Student: The site on this target, a DRBM domain-containing protein from Neoptera, mixes greasy helix side chains with charged ones and a neighbouring loop. How can an antibody Fv cover the hydrophobic surface while satisfying the polar groups?

The target sequence is: MLQSAVLKVQTFNYVQFLQEIASEQQFEVTYVDIEEKTITGKCQCLVQLSTLPVAVCHGQGGTSKEAQTEAALHALEYLKIMTRK

The starting Fv is: VH: QVQLVQSGGEVKKPGASVKVSCKASGYKFTYLSFSWVRQAPGQGLEWMGWIRAYDGTTKYAQKVQGRVSMTIDTHTSTANMELRSLRSDDTAVYYCAKLFGSSSDSSSYYEIDVWGQGTTVTVSS VL: DVVMTQSPLSLPVTLGQPASISCRSSQSLVDNPFISPVSWFQQRPGQSPRRLIYKDILDRSGVPDRFSGSGSGTDFTLKISRVEAEDVGVYYCMQGYQSPYTFGGGTKVEIK

Tutor: Every structure and binding outcome here is computed, not measured. Numbering runs sequentially along each chain; binder residues carry VH or VL, and the rest are the target's. Initially, VH F100 and VL F34 and I35 gather around F17, while VH K98 forms a salt bridge with E20. Each mutant is compared with the incumbent, the best design so far.

Student: How does VH G101K/S102L affect the thermodynamic favourability of binding?

Tutor: It is predicted to go down. In CDR-H3, VH G101 grazes Q16, F17 and E20, while VH S102 rests against F12 and F17 and hydrogen-bonds to the N13 backbone. The mutant has no reliable pose. Both substitutions add bulk, so crowding is plausible.

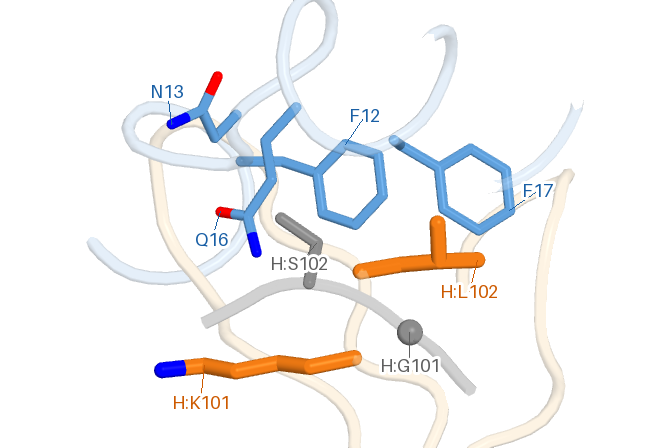
VH G101K/S102L laid onto the incumbent's pose near F12, N13, Q16 and F17, with old side chains gray, new ones orange and target residues blue. The close-ups each come from a single predicted structure, whose polar contacts are dashed; the text goes by what most predictions agree on, which may be fewer bonds.

Student: Is VH S102Y/Y109S harmful or helpful?

Tutor: Harmful, the predictions suggest. Both original residues touch F12, and the mutant cannot be placed with confidence. A ring at VH 102 may be too large, or serine at VH 109 too small to cover F12.

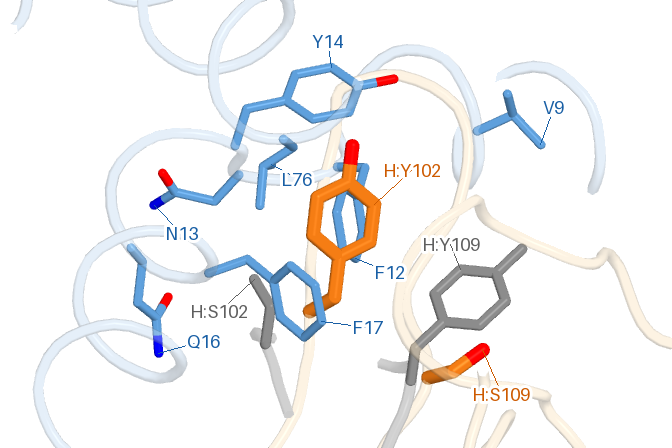
VH S102Y/Y109S overlaid on the incumbent's pose near F12, N13, Q16 and F17.

Student: Suppose VL N32M/Y97V were present. Would this be a poorer binder?

Tutor: No, it is predicted to be about as good. VL 32 only brushes F12 either way. Valine loses the packing and backbone hydrogen bond that VL Y97 makes with K8. Those may be dispensable, or offset by gains elsewhere, such as VL F34 reaching K80. The incumbent stays.

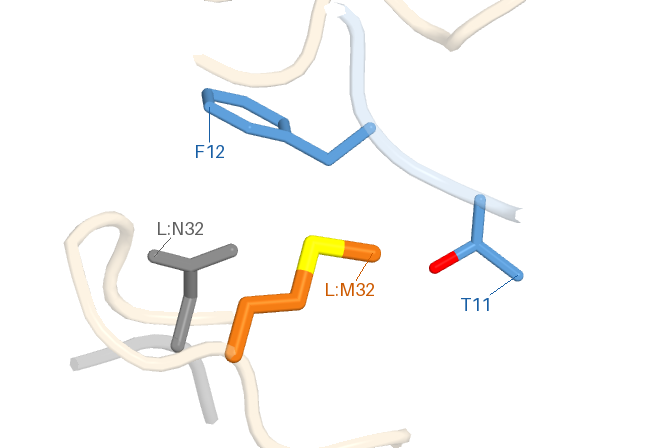
VL N32M beside T11 and F12.

Student: What does VL I57R/Y97E do to the favourability of binding?

Tutor: It goes down in the model, and no dependable pose emerges. VL I57, in CDR-L2, lies against L76, L79 and K80. Arginine would bring positive charge to greasy side chains and a lysine, a likely mismatch, though the glutamate replacing VL Y97 by K8 may contribute.

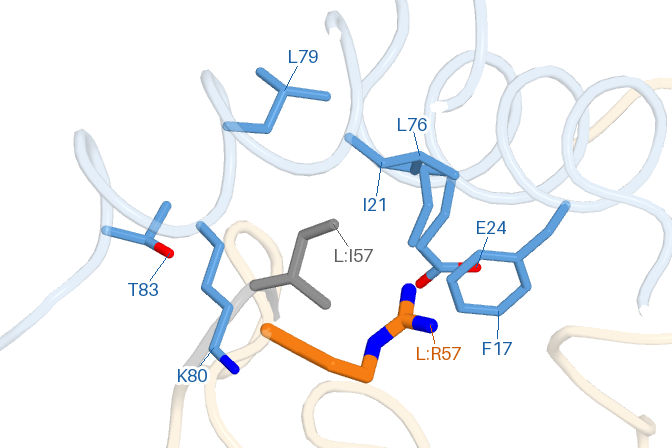
VL I57R overlaid on the incumbent's pose near L76, L79, K80 and T83.

Student: Does VH G101F with VL L58P hurt or help?

Tutor: It is predicted to hurt, leaving the pose uncertain. Phenylalanine needs room that glycine does not, and proline may distort CDR-L2 where VL L58 meets I21. Either could be responsible.

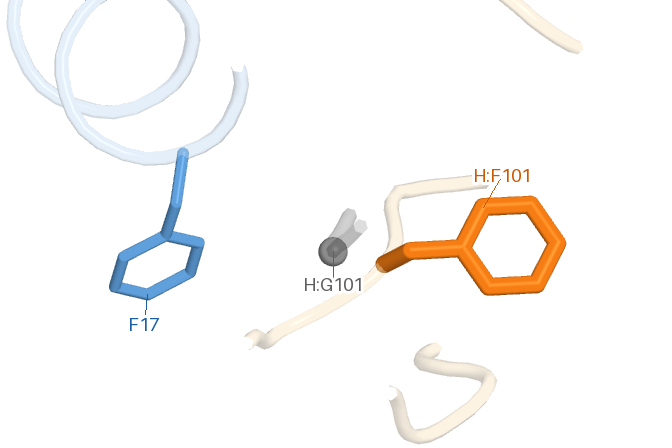
VH G101F overlaid on the incumbent's pose beside F17.

Student: Would VH Y27W with VL D56N make a poorer binder?

Tutor: Yes, a poorer one by prediction. VH Y27, in CDR-H1, leans on S23, while VL D56 skims K80 and T83. A larger ring or a lost charge near lysine might matter, but without a trustworthy pose the contacts cannot say.

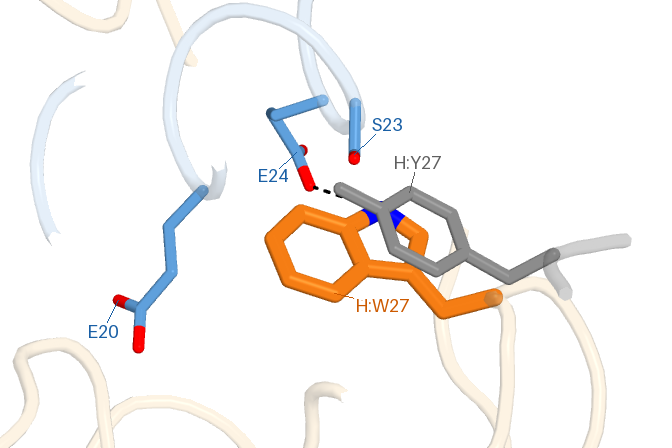
VH Y27W near E20, S23 and E24.

Student: How does binding respond to VH S102A with VL V30L?

Tutor: Its predicted favourability rises greatly, making this the incumbent. Alanine gives up the hydrogen bond to N13 but fits against F12, Q16 and F17, and neighbouring VH S103 gains backbone hydrogen bonds with N13 and Q16. VL 30 trades packing on A5 for a glancing touch of Q10. I infer that the methyl group lets CDR-H3 settle better, although neither substitution is isolated.

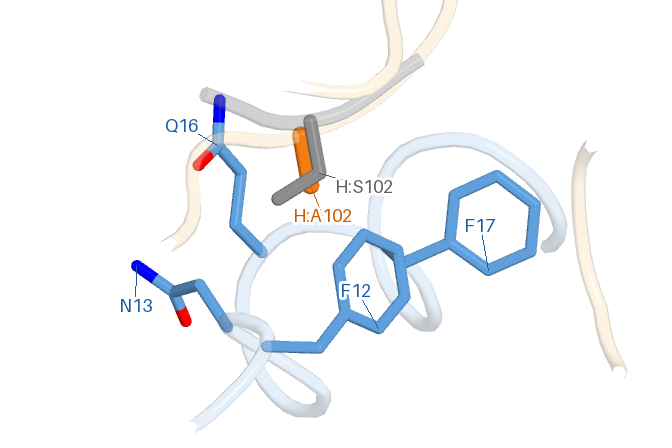
VH S102A among F12, N13, Q16 and F17.

Student: Is VL F34V/I57P helpful or harmful?

Tutor: Very harmful, apparently, with no credible pose predicted. VL F34, in CDR-L1, spans Y14, F17, L73, L76, E77 and K80, a reach valine cannot match. VL I57 now contacts I21, L79 and K80 and makes a backbone hydrogen bond to T83, which proline could disturb.

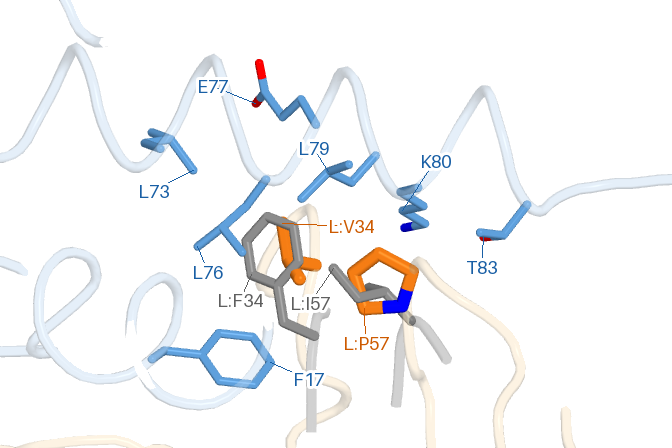
VL F34V/I57P near F17, L73, L76, L79, K80 and T83.

Student: Suppose we had VH Y110H with VL L58F. Would binding be poorer?

Tutor: Yes, much poorer in the model, and the pose is unresolved. VH Y110 hydrogen-bonds to Q16, which the shorter histidine may not reach. VL L58 nestles against I21 and Q25, where a rigid ring may fit badly.

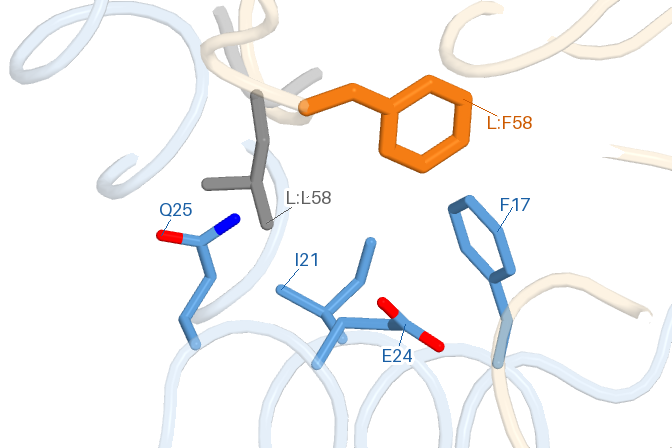
VL L58F near F17, I21, E24 and Q25.

Student: How is favourability affected by VH T57D/D113N?

Tutor: It is predicted to go up, and this becomes the incumbent. VH D113 puts a negative charge close to E24; asparagine, similar in shape but neutral, hydrogen-bonds to it instead. VH 57 has no lasting target contact before or after, so relieved repulsion is the likelier explanation.

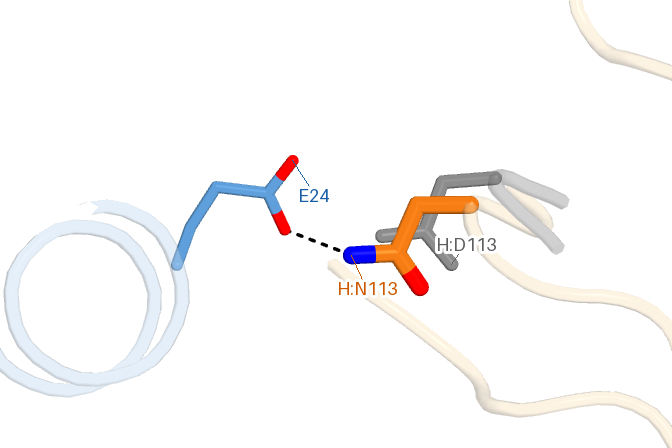
VH D113N beside E24.

Student: Is VH Y27P/L99S harmful or helpful?

Tutor: Strongly harmful, as modelled. VH Y27 hydrogen-bonds to Q19 and rests on S23, whereas proline merely grazes Q26. VH 99 loses its faint touch of E20. The pose shifts: VH K98 gains a salt bridge with E24, but VH A102 leaves F12, Q16 and F17, probably a poor exchange.

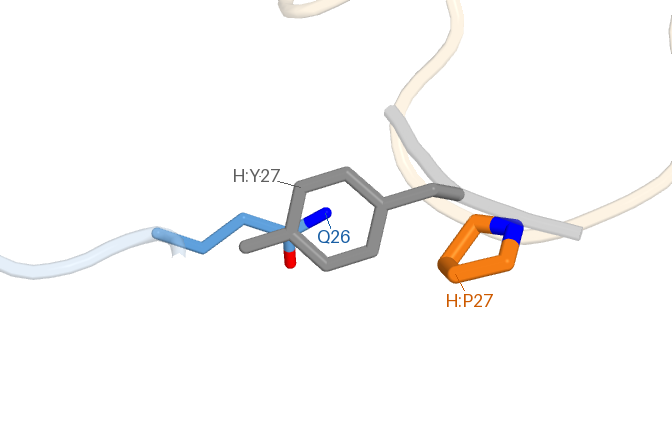
VH Y27P near Q26, with the old binder laid onto the new pose.

Student: With VH Y27F/G101F, would the binder be poorer?

Tutor: Yes, far poorer by prediction, with no settled pose. Phenylalanine at VH 27 lacks the hydroxyl to bond with Q19. VH G101 now makes a backbone hydrogen bond to E20, a close approach that a ring could obstruct. Every mutant enlarging this glycine fares worse, though each carries another substitution.

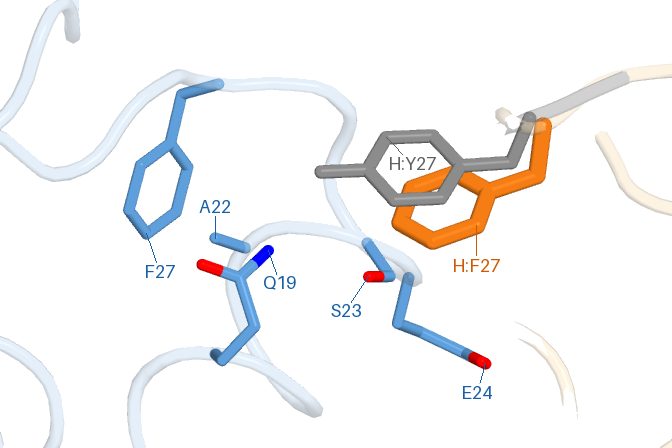
VH Y27F overlaid on the incumbent's pose near Q19, A22, S23 and E24.

Student: What happens to favourability with VH D105S/N113D?

Tutor: The prediction is that it falls. Serine at VH 105 keeps the packing against T11 and adds a hydrogen bond, but aspartate at VH 113 replaces the bond to E24 with like charges again. VL N32 also loses its packing on F12. This strengthens the case against an acid facing E24.

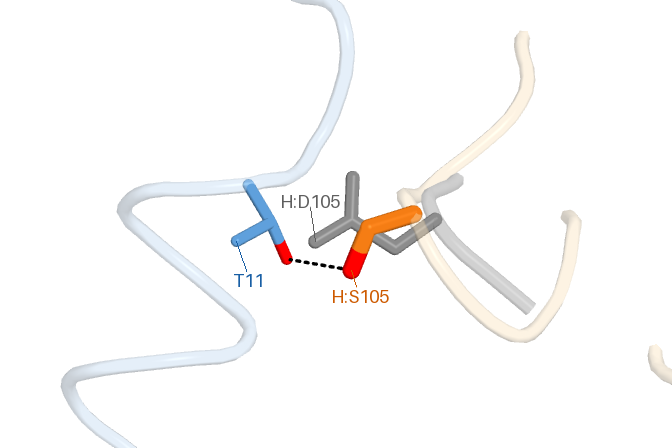
VH D105S beside T11.

Student: Does VH F100Y/S103L help or harm?

Tutor: It is expected to do great harm. Tyrosine keeps the contacts of VH F100 with F17, E20, I21 and E24. Leucine retains the backbone bond to Q16, but loses VH S103's side-chain bond to Q16 and its backbone pairing with N13. The bonds from VH G101 to E20 and VH Y110 to Q16 also vanish. Despite gains elsewhere, that frayed network may be the cost; the added hydroxyl could share the blame.

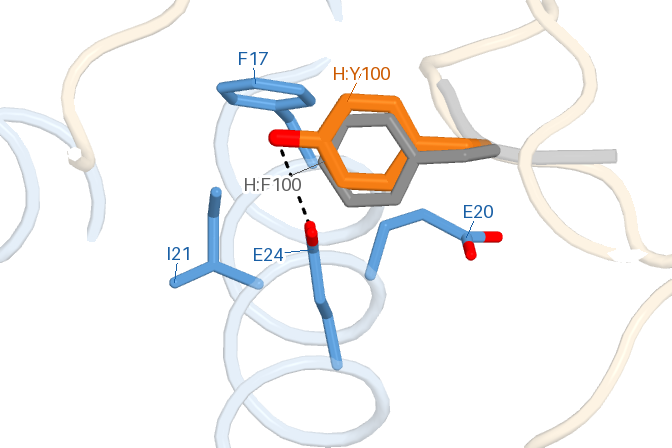
VH F100Y among F17, E20, I21 and E24.

Student: Suppose VH D105G/S107N were present. Would it be a poorer binder?

Tutor: No, a better one in the model, and it becomes the incumbent. Where VH D105 packs against T11, glycine pairs with it backbone to backbone. VH S104 also gains packing on F12 and a hydrogen bond to its backbone. VH 107 makes no stable contact either way, so glycine's flexibility plausibly lets the two loops align.

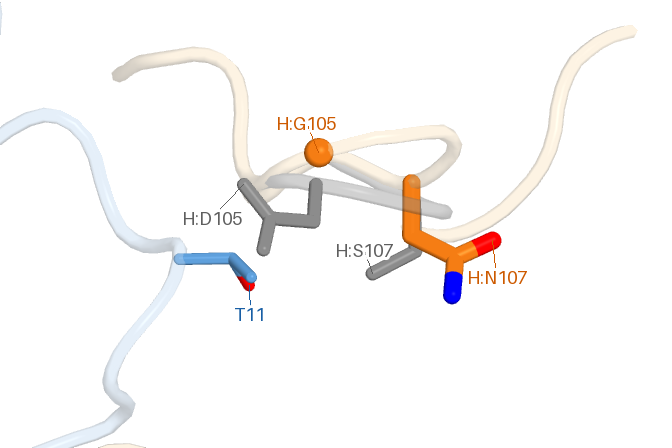
VH D105G/S107N with T11.

Student: How is the favourability of binding affected by VH A102V/S104D?

Tutor: It is predicted to drop sharply. Valine touches the same F12, N13, Q16 and F17 as alanine. Aspartate only skims T11, losing VH S104's hydrogen bonds to T11 and F12. VH S103 and G105 lose their backbone pairings too. Extra bulk, new charge or both may pry the loops apart.

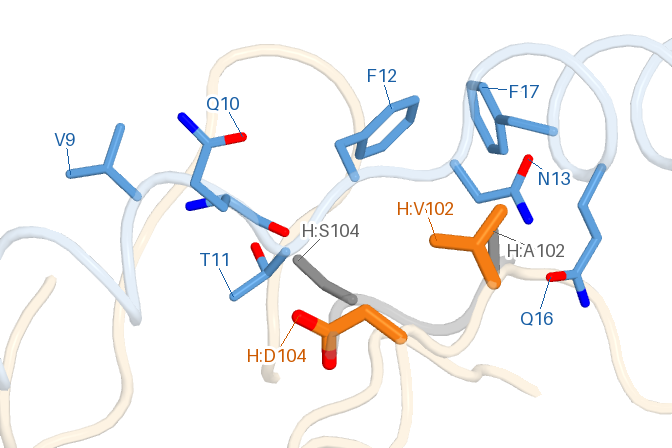
VH A102V/S104D near T11, F12, N13, Q16 and F17.

Student: Which design comes out best overall?

Tutor: The one carrying VH T57D/S102A/D105G/S107N/D113N and VL V30L. It is predicted to bind far better than the start, with a confidently modelled interface.

Its sequence is: VH: QVQLVQSGGEVKKPGASVKVSCKASGYKFTYLSFSWVRQAPGQGLEWMGWIRAYDGDTKYAQKVQGRVSMTIDTHTSTANMELRSLRSDDTAVYYCAKLFGASSGSNSYYEINVWGQGTTVTVSS VL: DVVMTQSPLSLPVTLGQPASISCRSSQSLLDNPFISPVSWFQQRPGQSPRRLIYKDILDRSGVPDRFSGSGSGTDFTLKISRVEAEDVGVYYCMQGYQSPYTFGGGTKVEIK

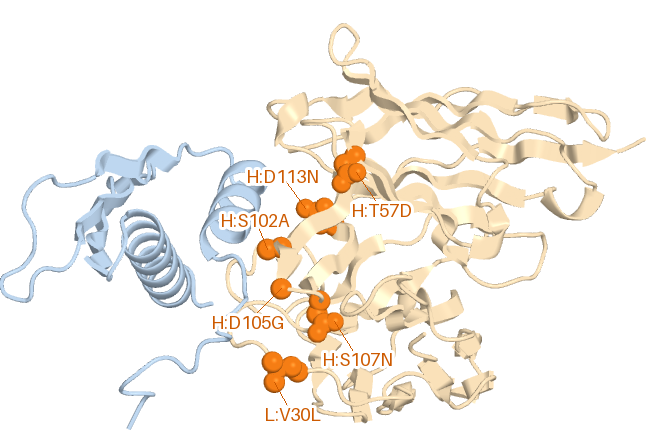
The whole final complex, with the target pale blue, the binder pale orange and side chains that differ from the start as orange spheres.

Student: So what does this target want from a binder?

Tutor: The predictions favor hydrophobic cover around F17: phenylalanine at VH 100 and VL 34, isoleucine at VL 35, and aliphatic side chains at VL 57 and 58 against I21 and its neighbours. They also favor small residues from VH 101 to 105, with glycine at each end, alanine at 102 and serine at 103 and 104, so that CDR-H3 can hydrogen-bond to T11, F12, N13, Q16 and E20.

Around these, tyrosines at VH 27 and 110 serve Q19 and Q16, and VH K98 pairs with E20. In the final model, E24's polar partners are framework residues VL R51 and Y54, so VH N113 may matter mainly for being neutral.

Since substitutions come in pairs, individual roles remain inferences. Still, the predictions argue against bulk in that short CDR-H3 stretch, prolines at contact positions, shrinking VL F34, and an acid facing E24.